A nanobody against a cupin domain

The binder covered a surface made mostly of β-strands on the target, an (S)-ureidoglycine aminohydrolase cupin domain-containing protein. Aromatic side chains lay there among small polar residues and a few charged ones.

Target sequence: MTTLASGIKLDSSPSEAELKSLGVTSWPTWGCEASNFPWSYSSTETAYVLKGRVIVTPDGGEPVEVKAGDLVTFPAGMSCTWDVKEAVHKHYKFH

The starting binder, a nanobody of 124 residues: AVQLQASGGGFVQPGGSLRLSCAASGFISSIYSMGWFRQAPGKEREFVSYILLSNDYTYYEDSVKGRFTISRDNSKNTVYLQMNSLRAEDTATYYCAAARYGPLSAENDDNIYWGQGTQVTVSS

Computed backbone of the complex, before any changes:
């Protein structure tokens, strides 16, 4: 798990034990087609990406690639732009 | 749960205008976006437009850009679709929809609350 300057935490190869401990498969899912939209997090979100690829760019920050197999945490209070490059499908949970 | 009440459909000549309304009630704090889909007889339901409730960002299907405008009244939890320069191909049942997460998208029926349809008929 790497914490970026924006506060995003990214793990590109989370262990099965960690995913099982978090209970990822019981979390709700969401997805969308390739698209581009602004987004804001009022609550911290952890997501496990099942499919696709998105470039998440925090306002005033560096773009972050998030793709299938990634476990990512987006901090509460962050505004960003989602640039979905390949249709995405993910588990998500708010904290 | 969230309930959606759509209204404002009707009969109009080509080049005319209609304004659809969709009022949301219930657990509306669980809604991230609202918008519209439409379905003509014998066709699949297609996306029309959405608005993100956090920042009023709007998005439109290409065939309606410049003709349709989505907006909302936050104090009434109501979304509007102003439809101008209507064409025969806009004839459809229009469905208001709200998404529990993310932008409104046809690929996420599980995350969508649906309203009843309202008929729009454009004919000369």
């Amino acid at each position: 798990m790497t914490t970026l300057a924006s506060g995003i935490k990214l793990d590109s190869s989370p262990s099965e034990a960690e995913l099982k401990s978090l209970g990822v498969t019981s979390w709700p899912t969401w997805g969308c087609e390739a698209s581009n939209f602004p987004w804001s997090y009022s609550s911290t979100e952890t997501a496990y990406v099942l499919k696709g690829r998105v470039i998440v760019t925090p306002d005033g920050g560096e773009p972050v690639e998030v793709k299938a197999g990634d476990l990512v945490t987006f901090p509460a209070g962050m505004s960003c732009t989602w640039d979905v490059k390949e249709a995405v499908h993910k588990h998500y949970k708010f904290h | 749960a969230v309930q959606l009440q759509a209204s404002g459909g009707g009969f109009v000549q080509p080049g005319g205008s209609l304004r659809l309304s969709c009022a949301a009630s219930g657990f509306i704090s669980s809604i991230y976006s609202m918008g519209w889909f439409r379905q003509a007889p014998g066709k699949e339901r297609e996306f029309v437009s959405y608005i993100l409730l956090s920042n009023d960002y709007t998005y439109y299907e290409d065939s309606v850009k410049g003709r349709f405008t989505i907006s909302r009244d936050n104090s009434k939890n109501t979304v509007y679709l102003q439809m101008n320069s209507l064409r025969a191909e806009d004839t459809a049942t229009y469905y208001c929809a709200a998404a529990r997460y993310g932008p409104l998208s046809a690929e996420n029926d599980d995350n969508i609350y649906w309203g009843q349809g309202t008929q729009v008929t454009v004919s000369s």

All structures and binding effects described here came from computation, and none was measured. Residues are numbered sequentially along each chain, without an antibody numbering scheme. At each step a script mutated the best design so far, called the parent. Mutated residues always belong to the binder.

1. The first step put asparagine in place of Ser54 and methionine in place of Asn55, both in CDR2. Ser54 had no lasting contact, and Asn55 only grazed target Pro38. The pair was a predicted winner for binding and became the parent. Met55 lay against target Pro38 and Trp39, Asn54 brushed target Ser40, and binder Pro103 also gained contact with that tryptophan. The longer, nonpolar methionine probably covered the two rings better, though neither mutation was tested alone.

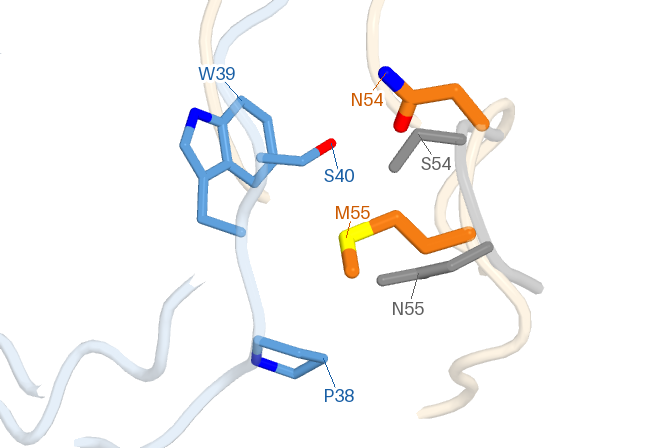
Methionine in place of Asn55 and asparagine in place of Ser54, with old side chains gray, new ones orange, and target Pro38, Trp39 and Ser40 blue. Only one of the repeated predictions is pictured each time, with dashes for its possible hydrogen bonds; the text counts only contacts that most of the models share.

2. Tryptophan went in place of Met55, which rested on target Pro38 and Trp39, and threonine in place of CDR3 Gly102, which skimmed target Trp30 and Trp39. With both present, predicted binding was far weaker than the parent's. No reliable pose emerged. Threonine may have crowded the loop or restricted a bend that glycine allowed, but the two effects were not separated.

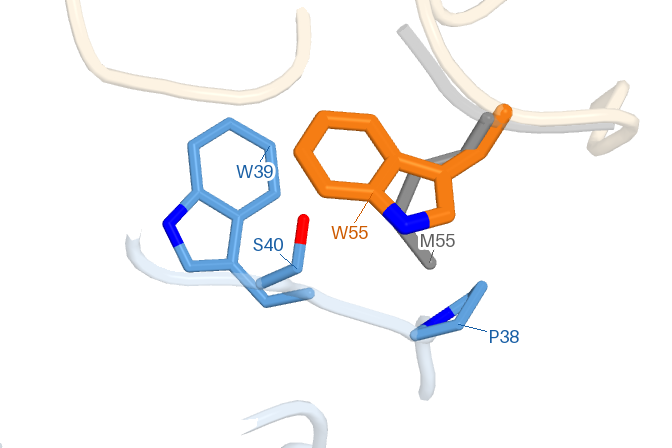
Tryptophan in place of Met55, overlaid on the parent's pose beside target Pro38, Trp39 and Ser40.

3. In CDR3, arginine went in place of Tyr101 and asparagine in place of Ser105. Tyr101 lay against target Trp30, Glu45, Lys90, Tyr92 and Phe94, hydrogen-bonding to the charged pair and, through the backbone, to Trp30. Ser105 touched target Cys32. The modelled interface was far worse than the parent's, and its geometry was uncertain. Arginine presumably could not replace a ring that both packed among aromatics and offered a hydroxyl.

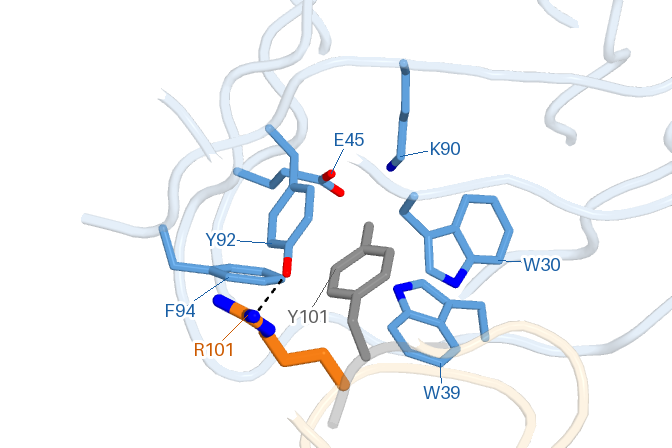
Arginine in place of Tyr101, among target Trp30, Glu45, Lys90, Tyr92 and Phe94.

4. This step put histidine in place of Tyr57 and proline in place of Asn108. Tyr57, in CDR2, covered target Phe37 and Pro38 and hydrogen-bonded to the backbone of Asn36. Asn108, in CDR3, touched target Trp30 and bonded to the backbone of Gly31. The mutations made the binder far less sticky in the prediction, with no settled placement. Both bonds were plausibly at risk, since histidine is shorter than tyrosine and proline has no donor.

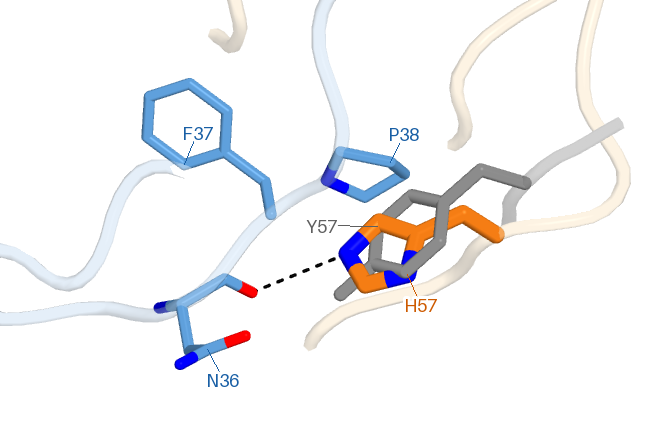
Histidine in place of Tyr57, beside target Asn36, Phe37 and Pro38.

5. Glutamine in place of Tyr57 came with tryptophan in place of Tyr101. The first tyrosine lay along target Asn36 to Pro38, and the second among the aromatics around target Glu45 and Lys90. Against the parent, the variant was predicted to bind far more weakly. Its contacts could not be established. Glutamine gave up a ring, while tryptophan was bulkier and lacked the hydroxyl, so either could have been responsible.

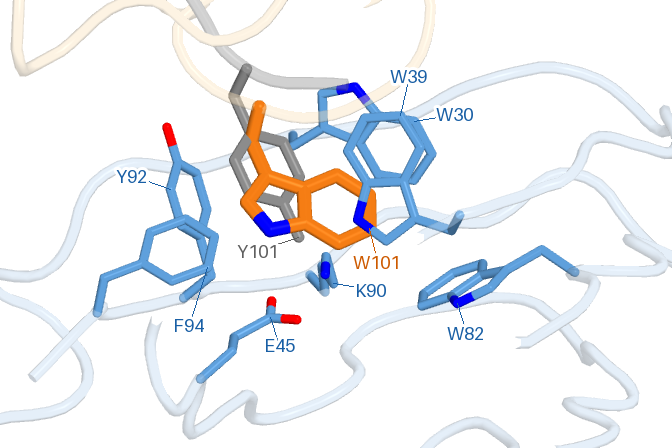
Tryptophan in place of Tyr101, among target Trp30, Glu45, Lys90, Tyr92 and Phe94.

6. Asparagine went in place of Met55, over target Pro38 and Trp39, and glutamine in place of Tyr101, the partner of target Glu45 and Lys90. This pair was a predicted loser by a wide margin and yielded no trustworthy complex. The starting design had docked with Asn55, so suspicion fell mainly on the loss of the tyrosine's ring and reach.

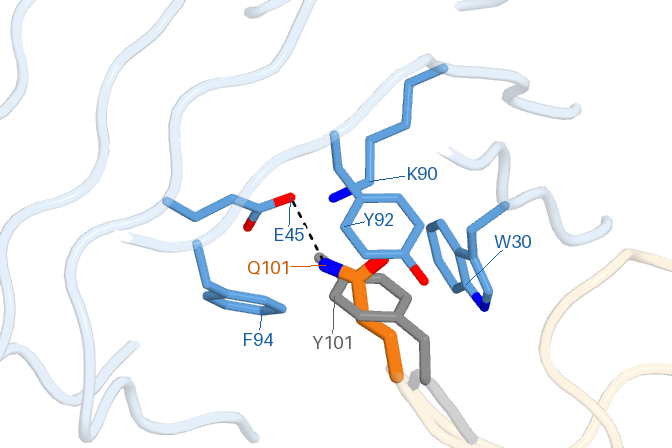
Glutamine in place of Tyr101, among target Trp30, Glu45, Lys90, Tyr92 and Phe94.

7. Next came glutamine in place of Asn54 and leucine in place of Pro103. Asn54 brushed target Ser40, whereas Pro103 nestled against target Trp30, Phe37 and Trp39. With these mutations, computed binding was far weaker than the parent's, and the pose was unresolved. Proline stiffens a loop and fits compactly against aromatic faces, and leucine may have done neither.

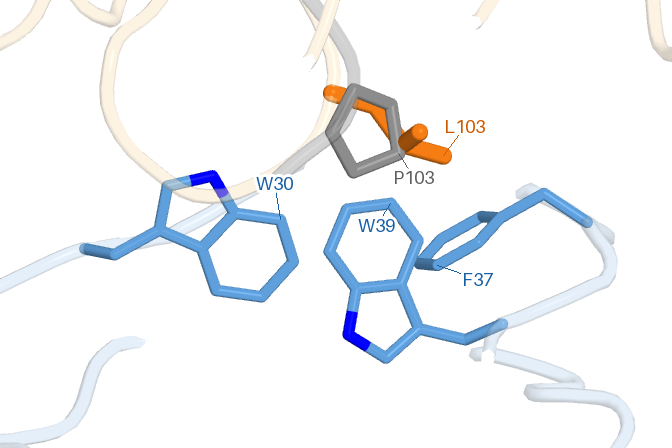
Leucine in place of Pro103, overlaid on the parent's pose beside target Trp30, Phe37 and Trp39.

8. CDR2 received threonine in place of Tyr50 and leucine in place of Asn54. The old residues made only glancing contact with target Phe37 and Ser40, respectively. The predicted interface was far poorer than the parent's, and the binder could not be placed reliably. Such light contacts did not explain so large a loss.

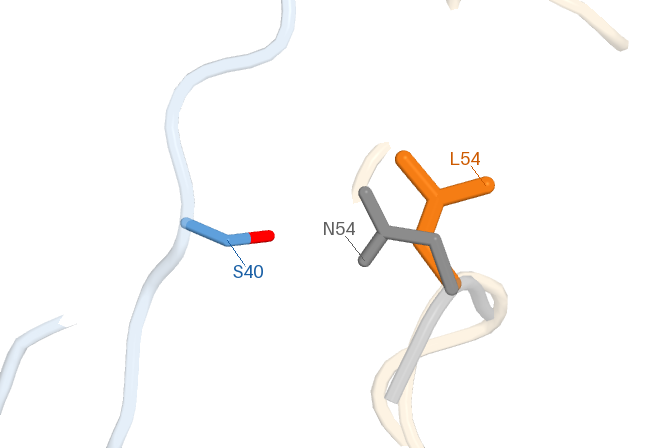
Leucine in place of Asn54, overlaid on the parent's pose near target Ser40.

9. The parent, still that of step 1, received tryptophan in place of both Met55 and Tyr57, which together covered target Asn36 to Trp39. The mutations rendered the modelled binder stickier, and both were kept. Trp55 held target Pro38 and Trp39 and reached Ser40. Trp57 retained the tyrosine's contacts, including the backbone bond, and added packing on target Asn36. Binder Tyr59 met target Ser35 and binder Asn111 bonded to target Tyr92, while binder Leu52 shifted from target Trp39 to Pro38 and binder Tyr101 lost its backbone bond. The broader rings probably helped by covering more of the strand.

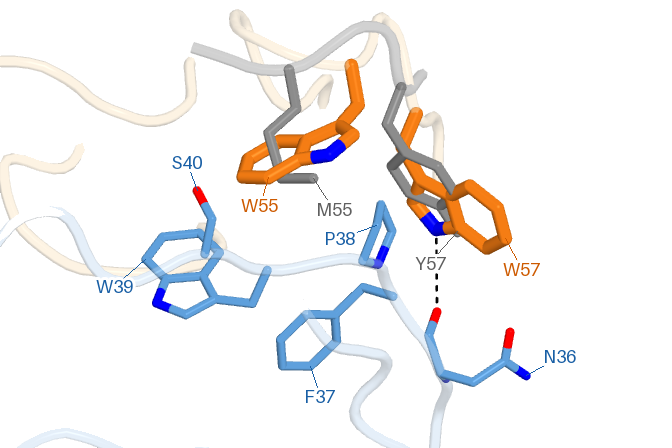
Tryptophan in place of both Met55 and Tyr57, along target Asn36 to Ser40.

10. Tyrosine went in place of Pro103 and phenylalanine in place of Glu107. Pro103 touched target Trp30, Phe37 and Trp39, with a backbone bond to the first. Glu107 touched target Gly31, bonded to His89 and lay near the like charge of Glu33. The variant was expected to bind far more weakly than its parent and had no dependable pose. Crowding at position 103 or loss of the histidine bond may have outweighed any relief of repulsion.

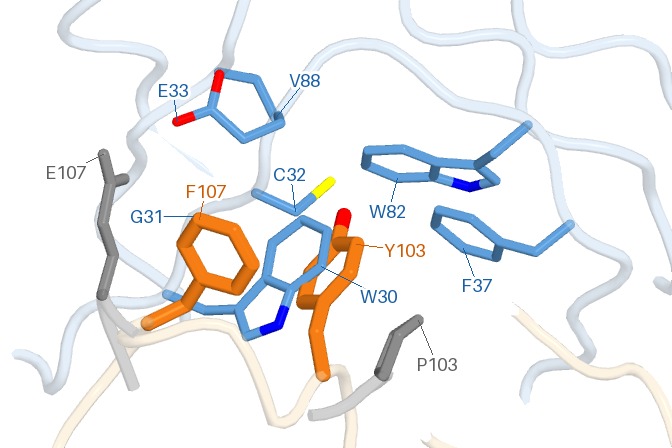
Tyrosine in place of Pro103 and phenylalanine in place of Glu107, overlaid on the parent's pose near target Trp30, Gly31, Glu33 and Phe37.

11. This step put valine in place of Trp55, which spanned target Pro38 to Ser40, and threonine in place of Ser105, which touched target Cys32 and bonded to the backbone of Gly31. The pair was a predicted loser. Val55 fell short of target Ser40, Thr105 kept only faint contacts, and binder Trp57 lost its hold on target Asn36. New contacts, including a bond from binder Asn54 to the backbone of target Ser40, apparently did not compensate.

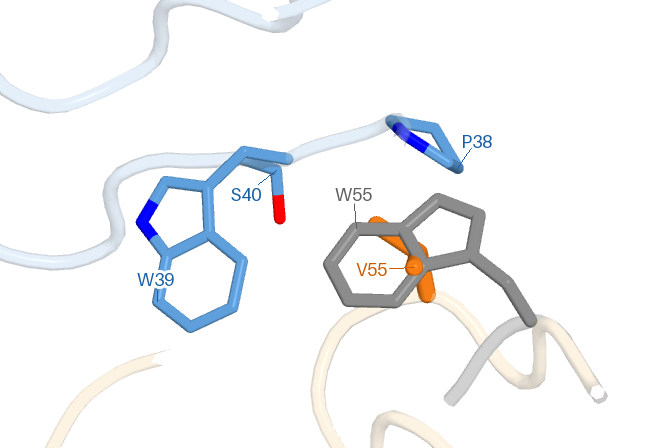
Valine in place of Trp55, beside target Pro38, Trp39 and Ser40.

12. Valine in place of Leu52 accompanied histidine in place of Glu107. Leu52 leaned on target Phe37 and Pro38, and Glu107 met target Gly31 and His89. With the pair installed, predicted binding fell far below the parent's, and no clear arrangement emerged. Valine may have been too short to reach the strand, although histidine could also have contributed.

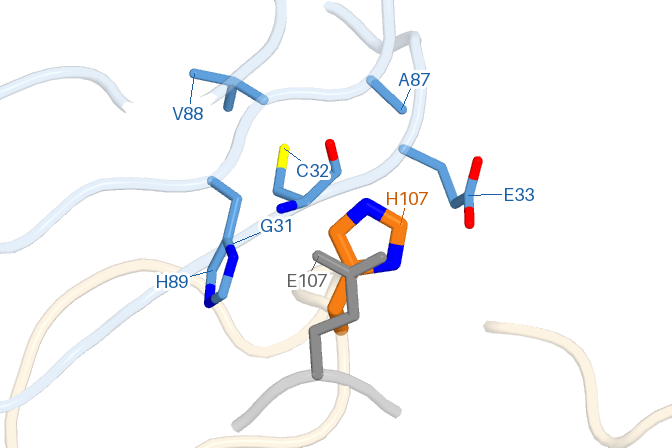
Histidine in place of Glu107, near target Gly31, Cys32, Glu33 and His89.

13. Leucine went in place of Trp57 and histidine in place of Ser105. Both old residues hydrogen-bonded to the target backbone, at Asn36 and Gly31 respectively. The computed interface was far worse than the parent's, with its contacts undetermined. Leucine's side chain cannot hydrogen-bond, and histidine was perhaps too large for the serine's space.

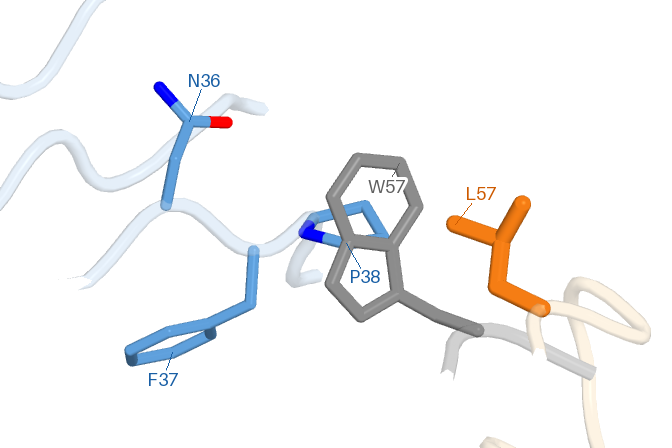
Leucine in place of Trp57, beside target Asn36, Phe37 and Pro38.

14. Asparagine in place of Trp55 and arginine in place of Trp57 changed both rings lying along target Asn36 to Ser40. Together they made the binder far less sticky by prediction, leaving no convincing pose. These polar side chains probably made a poor cover for target Phe37, Pro38 and Trp39.

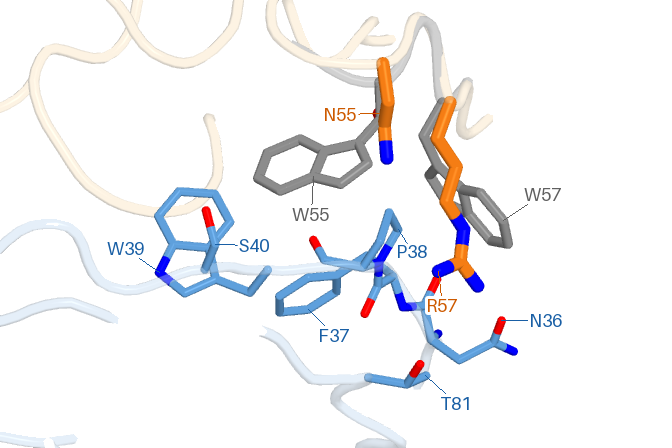
Asparagine in place of Trp55 and arginine in place of Trp57, overlaid on the parent's pose along target Asn36 to Ser40.

15. Phenylalanine went in place of Trp57, which lay on target Asn36 to Pro38, and glycine in place of CDR3 Ala99, which had no persistent contact. Compared with the parent, the variant was predicted to bind more weakly. Phe57 still covered target Phe37 and Pro38 but lost Asn36, consistent with a ring lacking a donor. Binder Pro103, Ser105 and Glu107 each lost a contact too, so glycine may also have loosened CDR3.

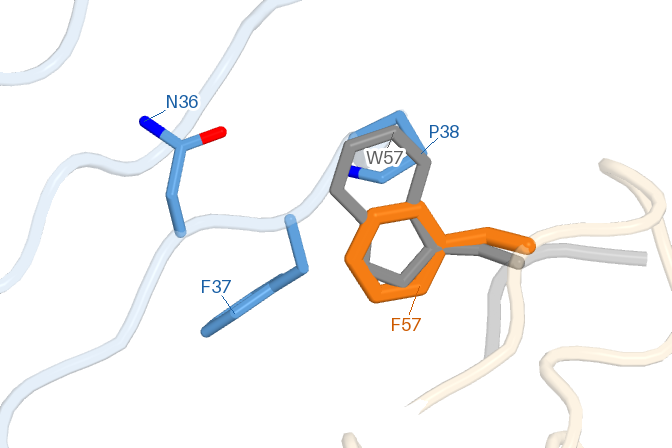
Phenylalanine in place of Trp57, beside target Asn36, Phe37 and Pro38.

16. This step put glutamate in place of Tyr101, which bonded to target Glu45 and Lys90, and aspartate in place of Asn108, which touched target Trp30 and bonded to the backbone of Gly31. The pair was a heavy loser in the prediction and gave no credible pose. Glutamate removed the ring and might have been repelled by target Glu45, while aspartate lacked the amide donor.

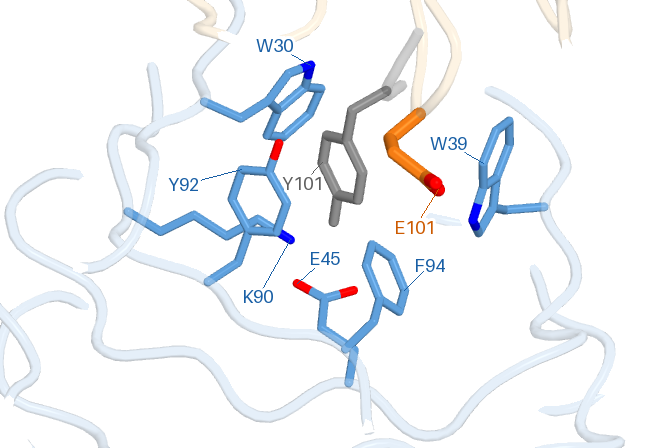
Glutamate in place of Tyr101, among target Trp30, Glu45, Lys90, Tyr92 and Phe94.

17. Methionine in place of Leu52, which rested on target Phe37 and Pro38, was paired with aspartate in place of Asn108, the partner of target Trp30 and Gly31. With both present, modelled binding was far weaker than the parent's. Met52 moved to target Trp39, which gained contact with binder Tyr101 and lost binder Pro103. Asp108 still touched target Trp30 but made no bond to Gly31. The altered packing and the missing donor were both plausible causes.

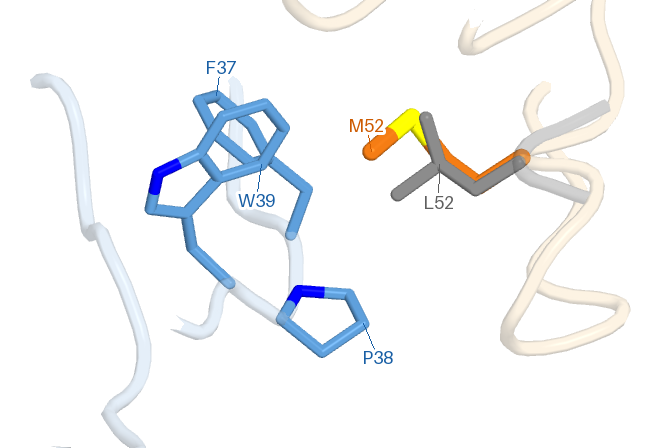
Methionine in place of Leu52, beside target Phe37, Pro38 and Trp39.

18. Asparagine went in place of CDR1 Tyr32, which touched target Trp39, and alanine in place of CDR3 Arg100, which had no regular contact. The predicted interface was better than the parent's, and both mutations were kept. Asn32 still touched target Trp39 and Ala100 made no steady contact, so the contacts did not explain the gain.

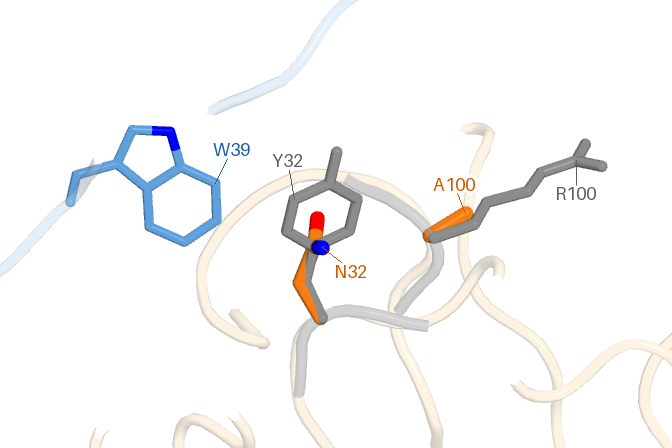
Asparagine in place of Tyr32 and alanine in place of Arg100, with target Trp39.

The design from step 18 was the best overall, and its predicted binding was far better than that of the starting nanobody. It carried Asn54 from step 1, Trp55 and Trp57 from step 9, and Asn32 and Ala100 from step 18.

Final sequence: AVQLQASGGGFVQPGGSLRLSCAASGFISSINSMGWFRQAPGKEREFVSYILLNWDWTYYEDSVKGRFTISRDNSKNTVYLQMNSLRAEDTATYYCAAAAYGPLSAENDDNIYWGQGTQVTVSS

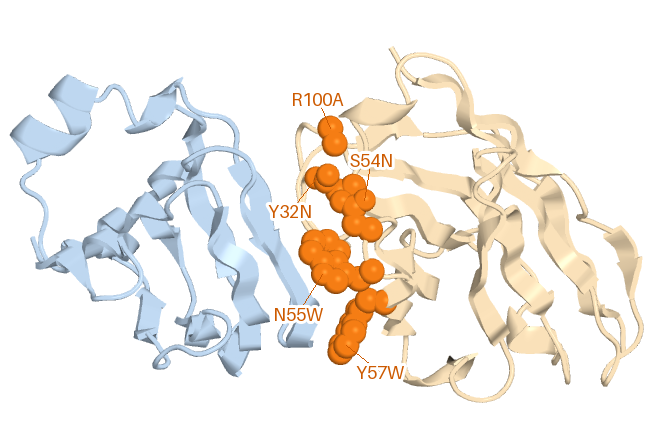
The final complex, with the target pale blue, the binder pale orange, and side chains that differ from the start as orange spheres.

The predictions favored a binder that covered this target's exposed rings while hydrogen-bonding to its backbone. In CDR2, that meant broad side chains along target Asn36 to Ser40: tryptophan at binder position 55 and an aromatic ring with a donor at 57, supported by Leu52 and Tyr59. In CDR3, it meant tyrosine at 101, packed among aromatics and bonded to target Glu45 and Lys90, and a compact proline at 103 against target Trp30, Phe37 and Trp39. The binder's small polar Ser105 and Asn111 added bonds to target Gly31 and Tyr92, respectively.

The predictions disfavored variants that replaced binder Tyr101, enlarged Gly102, Pro103 or Ser105, shrank Trp55, or removed the ring or donor at 57. Variants altered at binder Tyr50, Leu52, Glu107 or Asn108 also fared poorly. Because every step changed two residues, these preferences remained inferences, best supported at positions 57 and 101, where several different replacements pointed the same way.